# Editing a nanobody against a Streptomyces ATP-grasp domain-containing protein

The surface that this nanobody covers on its target, an ATP-grasp domain-containing protein from Streptomyces, combines largely nonpolar strands with helices and loops that carry charged and polar groups. All structures and binding outcomes described here are computational predictions, not experimental measurements.

Target sequence: MDALDVALLEPSDDWLASLPFEYTGRRIAMATLGEARCLSRPAFVKPPSDKSFPAAVYASGCCLPTGPELSLDVPVQISDVVTWAAEFRLYLLDGEVRTGSQYATFGRLDAERLDGHRYEDAVLKFADDLLATYGGSLPSAVVVDIGLLATPEHGATDQWAVVEANMAWFSNCYAADPDQVLDVVLRSAGPREQMTERDRRFCHVIEDTHLAR

Starting nanobody: DVQLVESGGGLVNPGGSLRLSCAASGRGFSLNTAGWFRQAPGKEREFVVAIINGIELNDAVSLEGRFTISRDNAKNTVYLQINSLRPEDTAVYYCASRRRGRRYDVPELGGFDYWGQGTLVTVSS

Modelled complex:
Amino acid sequence: MDALDVALLEPSDDWLASLPFEYTGRRIAMATLGEARCLSRPAFVKPPSDKSFPAAVYASGCCLPTGPELSLDVPVQISDVVTWAAEFRLYLLDGEVRTGSQYATFGRLDAERLDGHRYEDAVLKFADDLLATYGGSLPSAVVVDIGLLATPEHGATDQWAVVEANMAWFSNCYAADPDQVLDVVLRSAGPREQMTERDRRFCHVIEDTHLAR
Amino acid sequence: DVQLVESGGGLVNPGGSLRLSCAASGRGFSLNTAGWFRQAPGKEREFVVAIINGIELNDAVSLEGRFTISRDNAKNTVYLQINSLRPEDTAVYYCASRRRGRRYDVPELGGFDYWGQGTLVTVSS
Repeated sequence: MDALDVALLEPSDDWLASLPFEYTGRRIAMATLGEARCLSRPAFVKPPSDKSFPAAVYASGCCLPTGPELSLDVPVQISDVVTWAAEFRLYLLDGEVRTGSQYATFGRLDAERLDGHRYEDAVLKFADDLLATYGGSLPSAVVVDIGLLATPEHGATDQWAVVEANMAWFSNCYAADPDQVLDVVLRSAGPREQMTERDRRFCHVIEDTHLAR
Repeated sequence: DVQLVESGGGLVNPGGSLRLSCAASGRGFSLNTAGWFRQAPGKEREFVVAIINGIELNDAVSLEGRFTISRDNAKNTVYLQINSLRPEDTAVYYCASRRRGRRYDVPELGGFDYWGQGTLVTVSS
């Protein structure tokens, strides 16, 4: 394993919070867990990538977990609570959508391939606009989830927004094209020496303390 | 460089109200992320309230909803409204802000980079 120097591409933890409101449709903040415990209203809170607690809507900060294993200094993502009429997972390679799938309708599992989907044109238009401006801030191989916002007053709106970005090598592909998914996954994980210069800042190298003795 | 100057402190009676101001100047900071801290004599500095990208964070249970942050981007100013003042609120109050583009992968209290000199609030006993 020490001779196999594997790098994994991962979007930065603060990428979503750095996007303008027109792409997120909601307020999003990076804070520490200690700061998030000071929430006085319902909010969606996402832990660090290690999933140390459930990503969920919490009624207030006092509902967030505590414990000796859970440092108050760890970063967390906080956002307004929104409802998604539909959610899609997109596999991106070199600034282009290679394949994708709907995965949810109003929060319920609903997998349907993007190719030929009733929302295909809207999804691709939003993704192309997003990537033209912010694609350079993502790894060359990545998963981005987008969704159609809903309100109680209107149900599904006409506003699309970014739900999140995830590493491609550890994401459920739902009904996406498996051959295209594989191309993206293979770019997103491999020998560090083969990663391009533009991807270097997104590389997460497997910690070798567990491998070397 | 970034400078934060607090004002509005003073002596107040219990049950009173006070509005603190924090005037910000310079480049390289963001009023989208601002906070208020306080330090009573002989105690550690403690968090009071913050606004981070429009999201308000306050210890409403511990502070009983008596502290509210607001901002006026046109005046480059952040405010702290303190209501129903008590003697235990006596402290030096500090305004803080975050460097523009700050990364969250560095552990720090609140992730605040710039601090004012503080303004004293004294609540008579």

Residues are numbered sequentially along each chain, not by an antibody convention. Each step edits the parent sequence, meaning the best binder so far.

## Step 1

With isoleucine 52 to leucine, tyrosine 104 to glycine and glycine 111 to arginine, the binder is predicted to hold the target about as well as the parent sequence, which is retained. In CDR2, residue 52 trades target Ala29 for Ala31. In CDR3, residue 104 loses its packing against target Met30 and Pro75, while residue 111 has no lasting contact in either form. The Tyr104 ring therefore seems dispensable, unless another edit compensates.

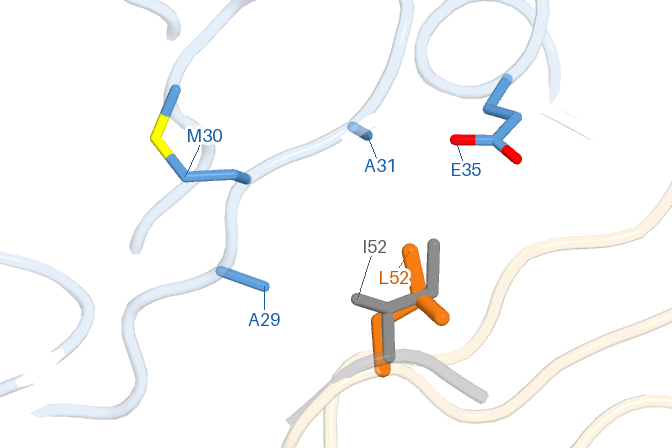
Isoleucine 52 (gray) to leucine (orange), with target Ala29, Met30, Ala31 and Glu35 in blue. In every panel, a dashed line is a polar contact in that particular model; the text counts only contacts that most of the models share.

## Step 2

The prediction for isoleucine 55 to leucine, leucine 57 to tyrosine and asparagine 58 to arginine is a large loss of binding. In the parent's CDR2, Ile55 and Leu57 both rest on target Ile78, and Asn58 forms a backbone-to-backbone hydrogen bond with target Cys38. The variant cannot be placed reliably, perhaps because this packing depends on side-chain shape.

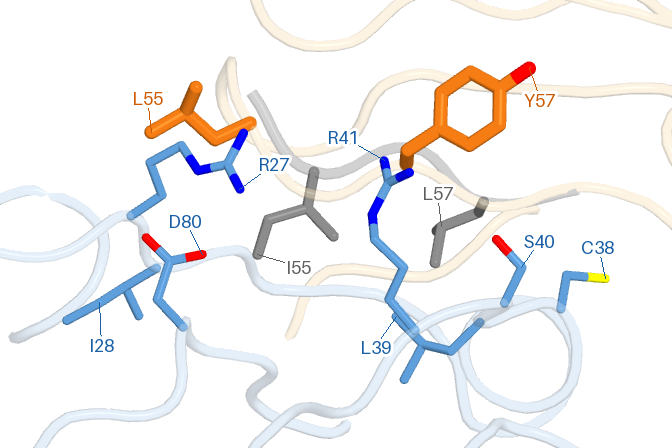
Isoleucine 55 to leucine and leucine 57 to tyrosine, overlaid on the parent pose, with target Arg27, Ile28, Cys38 and Leu39.

## Step 3

Expected affinity after leucine 57 to valine, tyrosine 104 to aspartate and phenylalanine 112 to threonine is severely compromised. Leu57 originally lies against target Glu35, Cys38, Leu39 and Ile78, while Phe112 in CDR3 grazes Glu35. No dependable pose emerges; valine may be too short, and aspartate may be ill suited to nonpolar target Met30 and Pro75.

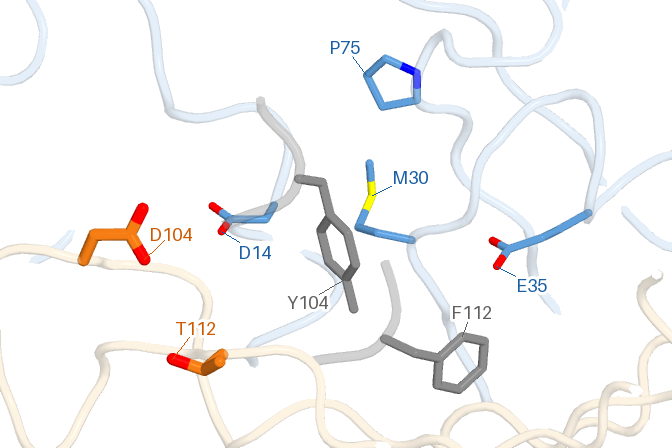
Tyrosine 104 to aspartate and phenylalanine 112 to threonine, overlaid on the parent pose, with target Met30, Glu35 and Pro75.

## Step 4

After glycine 54 to glutamate and arginine 103 to histidine, the nanobody is predicted to bind less readily. The parent's Gly54 backbone hydrogen-bonds to target Arg27, and its Arg103 forms a salt bridge with target Asp14. The variant's placement is uncertain, but a mostly neutral histidine would probably weaken that charge pairing.

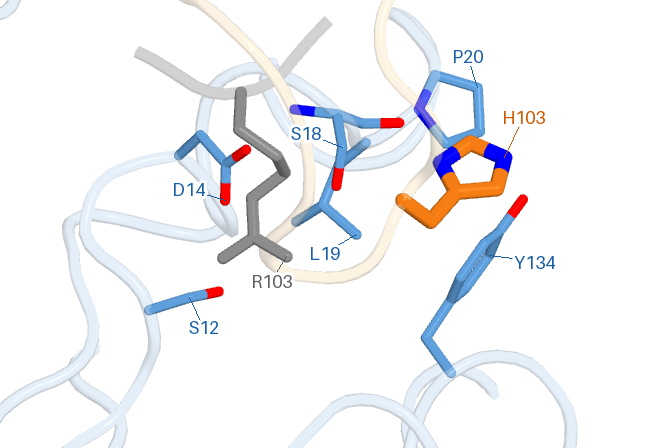
Arginine 103 to histidine, overlaid on the parent pose, with target Ser12, Asp14 and Ser18.

## Step 5

The binder bearing asparagine 53 to tryptophan and tyrosine 104 to valine is expected to adhere far worse than the parent sequence. Asn53 ordinarily hydrogen-bonds to the backbone of target Ile28 and lies against Ala29. Since Tyr104 is replaced without evident cost in step 1, the bulky tryptophan is the likelier reason that no convincing complex forms.

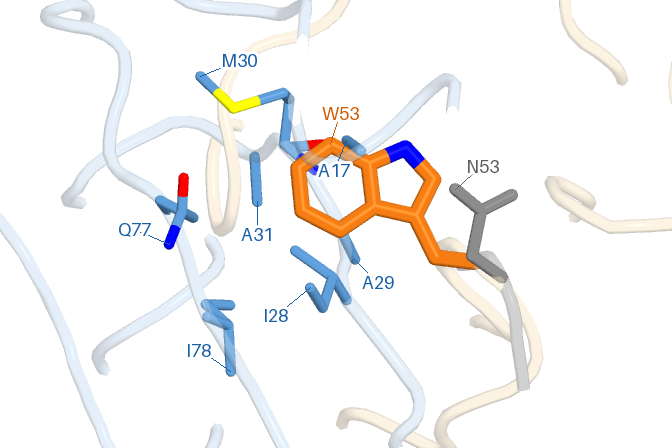
Asparagine 53 to tryptophan, overlaid on the parent pose, with target Ala17, Ile28 and Ala29.

## Step 6

For isoleucine 55 to leucine, aspartate 59 to threonine and glutamate 108 to methionine, the computed result is a large loss, without a reliable pose. The parent's Asp59 only brushes target Cys38, as its Glu108 does target Thr32 and Asp73. Binder Ile55, however, nestles against target Arg27, Ile28 and Ile78, so its branching may matter.

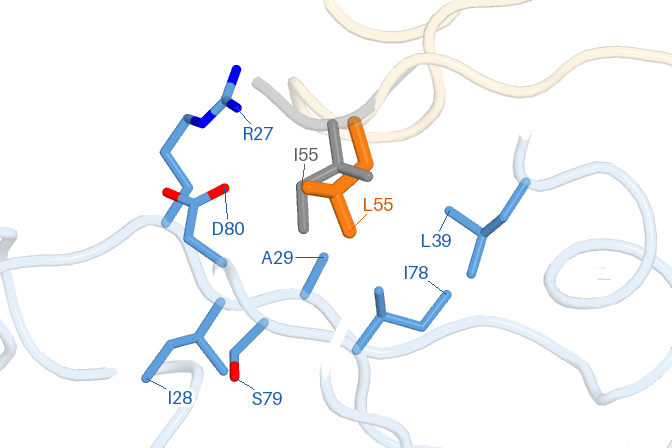
Isoleucine 55 to leucine, with target Arg27, Ile28 and Ile78.

## Step 7

Predicted affinity with leucine 57 to phenylalanine and proline 107 to leucine is reduced, and the binding geometry is unresolved. A rigid ring may fit poorly beside target Cys38 and Leu39. Alternatively, removing Pro107, which rests on target Asp73, may loosen CDR3.

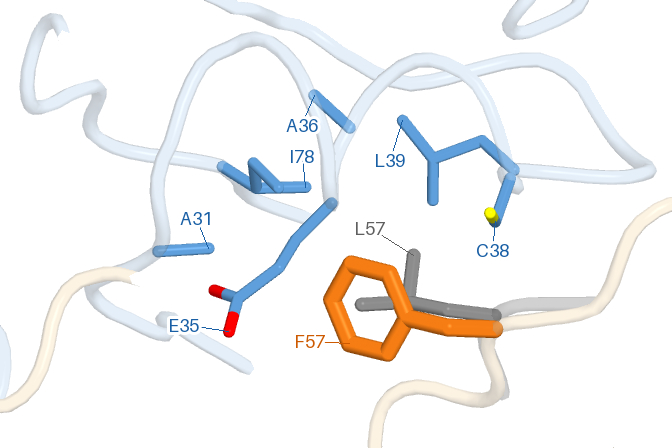
Leucine 57 to phenylalanine, with target Glu35, Cys38, Leu39 and Ile78.

## Step 8

Given isoleucine 52 to valine and leucine 57 to tyrosine, the modelled binder engages far less readily and finds no trustworthy placement. Valine shortens the side chain that meets target Ala29. A third setback involving an aromatic residue at binder position 57 suggests a preference for leucine, although no variant tests this alone.

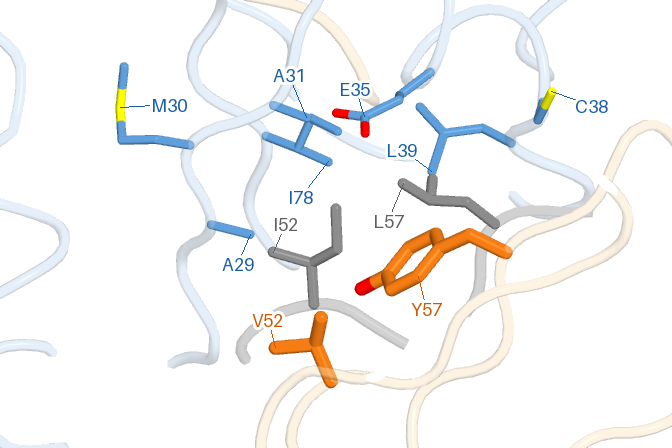
Leucine 57 to tyrosine and isoleucine 52 to valine, overlaid on the parent pose, with target Ala29, Cys38 and Leu39.

## Step 9

Carrying isoleucine 52 to tyrosine and aspartate 59 to phenylalanine, the binder is predicted to hold far more weakly than the parent sequence. Two large rings replace residues next to target Ala29 and Cys38. They may crowd CDR2 off the surface, though no reliable structure confirms this.

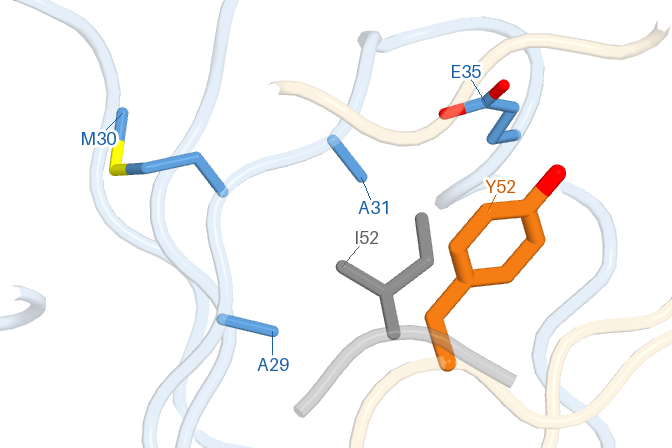
Isoleucine 52 to tyrosine, with target Ala29, Met30 and Ala31.

## Step 10

The forecast for glycine 54 to tyrosine, leucine 57 to arginine and glycine 111 to aspartate is a heavy loss, with the pose left in doubt. Gly111 has no stable target contact to lose. More plausible causes are added bulk beside target Arg27 and a charge introduced against hydrophobic target Leu39 and Ile78.

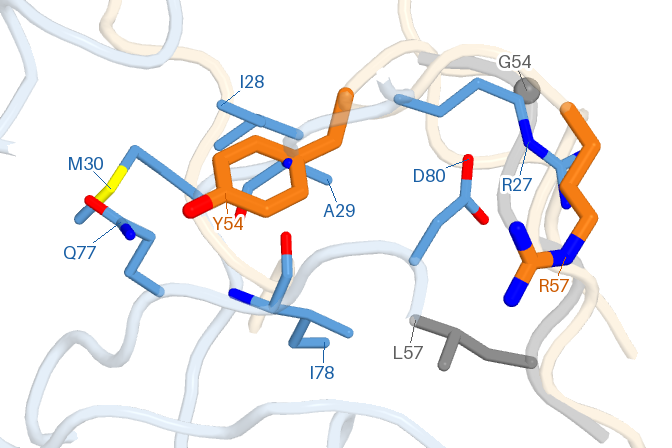
Leucine 57 to arginine and glycine 54 to tyrosine, overlaid on the parent pose, with target Arg27, Ile28 and Ile78.

## Step 11

Computed affinity for asparagine 53 to histidine, glycine 54 to serine and asparagine 58 to arginine is greatly diminished. The original residues hydrogen-bond to target Ile28, Arg27 and Cys38, respectively. Each bond involves backbone atoms, so an altered loop shape could explain why the variant has no clear placement.

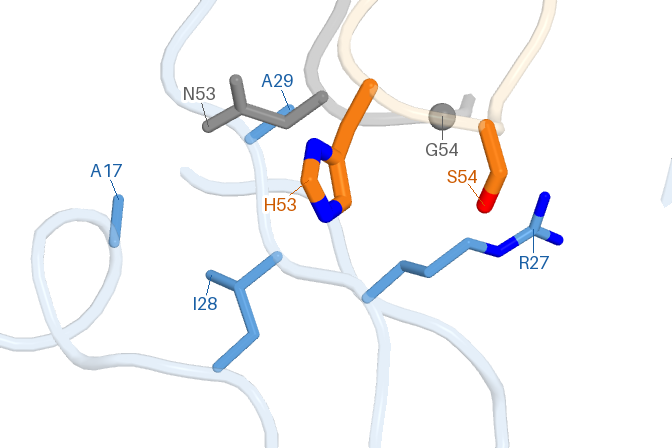
Asparagine 53 to histidine and glycine 54 to serine, overlaid on the parent pose, with target Arg27, Ile28 and Ala29.

## Step 12

Following asparagine 53 to serine, asparagine 58 to leucine and arginine 103 to histidine, the nanobody is expected to bind far less readily. Its new contacts cannot be assigned with confidence. Serine may fall short of the target's Ile28 backbone, compounding any lost attraction to Asp14.

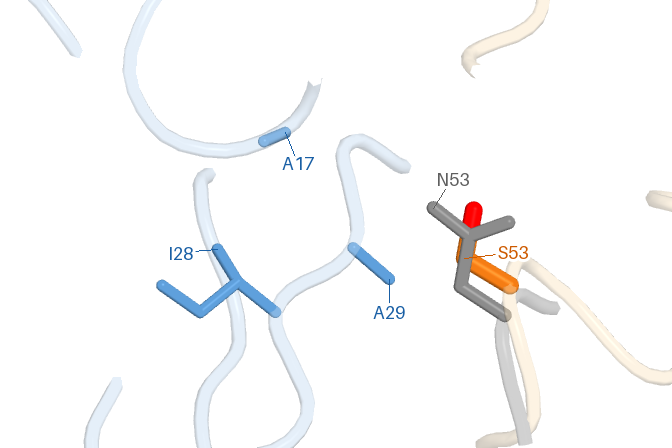
Asparagine 53 to serine, with target Ala17, Ile28 and Ala29.

## Step 13

With asparagine 58 to threonine and phenylalanine 112 to tyrosine, the binder is predicted to adhere far better than the parent sequence. Thr58 keeps the backbone bond to target Cys38, while Tyr112 turns a glancing contact with target Glu35 into a hydrogen bond. Elsewhere, binder Ile52 gains target Ala31 and binder Tyr104 leaves target Met30. The added tyrosine hydroxyl suits a carboxylate and may explain the gain, but neither edit is isolated. Both are carried forward.

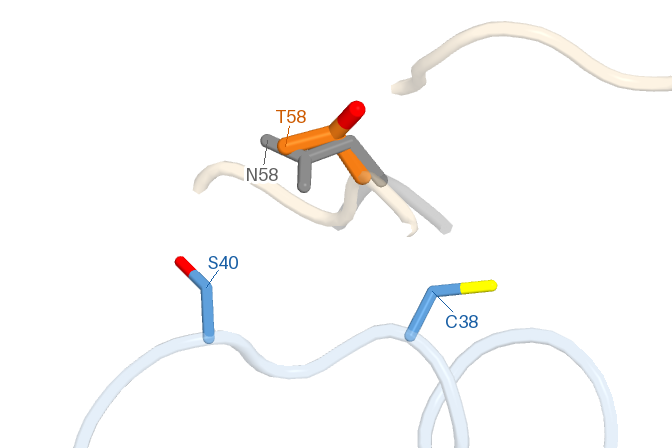
Asparagine 58 to threonine, with target Cys38 and Ser40.

## Step 14

The prediction for isoleucine 52 to valine, asparagine 53 to tryptophan and tyrosine 112 to tryptophan is a large loss against the new parent sequence. The edits trim the side chain covering target Ala29 and Ala31 and remove the groups bonding to target Ile28 and Glu35. Any of these could account for the absence of a credible pose.

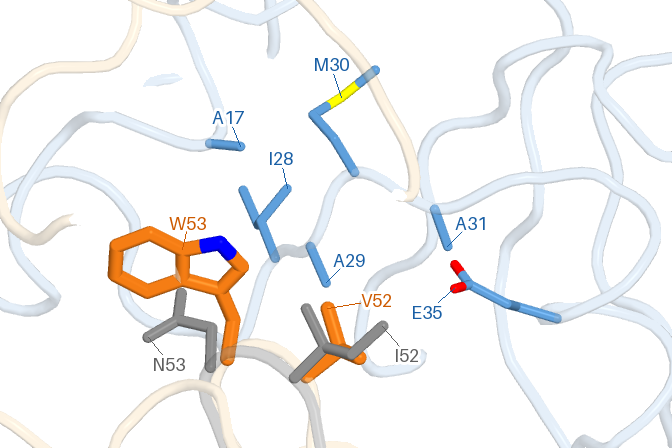
Asparagine 53 to tryptophan and isoleucine 52 to valine, with target Ile28, Ala29 and Ala31.

## Step 15

Expected affinity after threonine 58 to aspartate, arginine 98 to lysine and arginine 103 to tyrosine is improved. Asp58 retains the backbone bond to target Cys38 and adds a hydrogen bond to Ser40. In CDR3, Lys98 preserves the salt bridge with target Glu35.

In the parent sequence, Arg103 by now lies near the like-charged target Arg201. Tyr103 instead hydrogen-bonds to target Ser12 and lies across Asp14, Trp15 and Ser18. Binder Arg102 gains a salt bridge with target Asp14, although binder Ile52 loses target Ala31. Reduced repulsion and broader contact plausibly both contribute, and all three edits are carried forward.

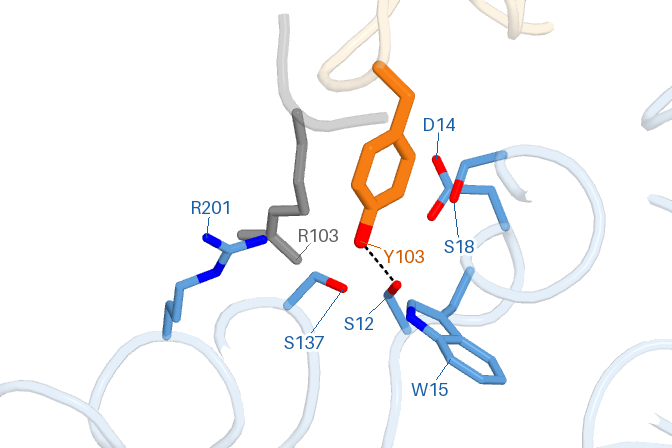
Arginine 103 to tyrosine, the earlier binder overlaid on the new pose, with target Ser12, Asp14, Trp15, Ser18 and Arg201.

## Step 16

After glutamate 56 to tyrosine, arginine 102 to glycine and tyrosine 103 to histidine, the nanobody is predicted to bind far less readily. Residue 56 stays marginal, but Gly102 abandons target Asp14 and His103 merely skims target Ser18. The binder shifts, and its Lys98 loses the salt bridge with target Glu35. New contacts, including those of binder Asp59 with target Cys38 and Ser40, apparently cannot offset the weakened CDR3.

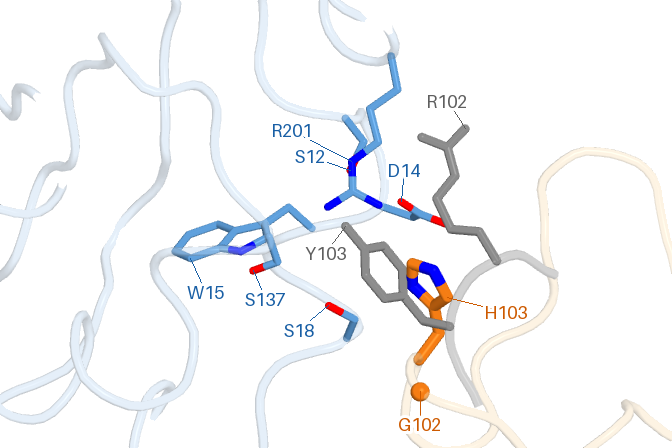
Tyrosine 103 to histidine and arginine 102 to glycine, with target Ser12, Asp14, Trp15 and Ser18.

## Step 17

The binder bearing arginine 102 to tyrosine, glycine 110 to alanine and tyrosine 112 to lysine is expected to hold far worse than the parent sequence. Tyr102 offers target Asp14 a backbone hydrogen bond in place of a salt bridge, and residues 110 and 112 lose already faint contacts with target Glu35. As the pose moves, binder Asn53 bonds to the backbone of target Ala17, but the unedited Tyr103 loses target Ser12, Asp14 and Ser18. Arg102 may therefore help to position its neighbour.

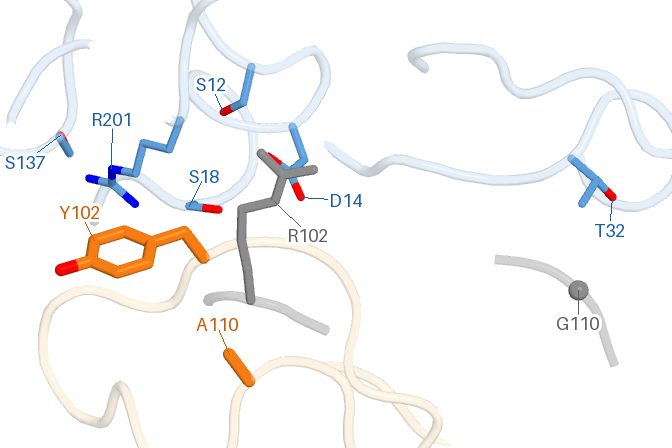
Arginine 102 to tyrosine and glycine 110 to alanine, with target Ser12, Asp14, Ser18 and Thr32.

## What the predictions favor

The best design is that of step 15, which differs from the start at Asp58, Lys98, Tyr103 and Tyr112. It is predicted to bind far better than the starting nanobody, and its interface is modelled with moderate confidence.

Final sequence: DVQLVESGGGLVNPGGSLRLSCAASGRGFSLNTAGWFRQAPGKEREFVVAIINGIELDDAVSLEGRFTISRDNAKNTVYLQINSLRPEDTAVYYCASKRRGRYYDVPELGGYDYWGQGTLVTVSS

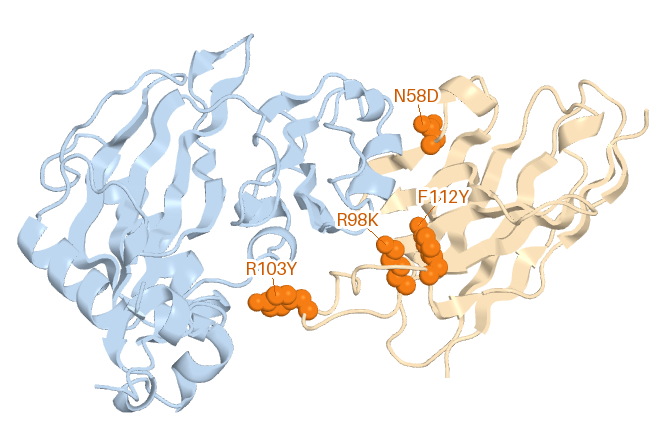
The final complex, with the target pale blue, the binder pale orange and side chains that differ from the start as orange spheres.

Because every step combines edits, preferences at single positions remain inferences. In CDR2, the predictions favor aliphatic Ile52, Ile55 and Leu57 over the patch around target Ala29, Leu39 and Ile78, with compact Asn53 and Gly54 supplying hydrogen bonds. Binder position 58 suits a small polar residue that preserves the backbone bond to target Cys38.

In CDR3, they favor positive charges at 98 and 102, facing target Glu35 and Asp14, and tyrosines at 103 and 112, although Tyr112 ends with little direct contact. Nonpolar binder Val106 and Leu109 cover target Met30. The predictions argue against aromatic bulk at binder positions 52 to 54, replacing Ile55 or Leu57, arginine or leucine at 58, and disrupting the pair of Arg102 and Tyr103.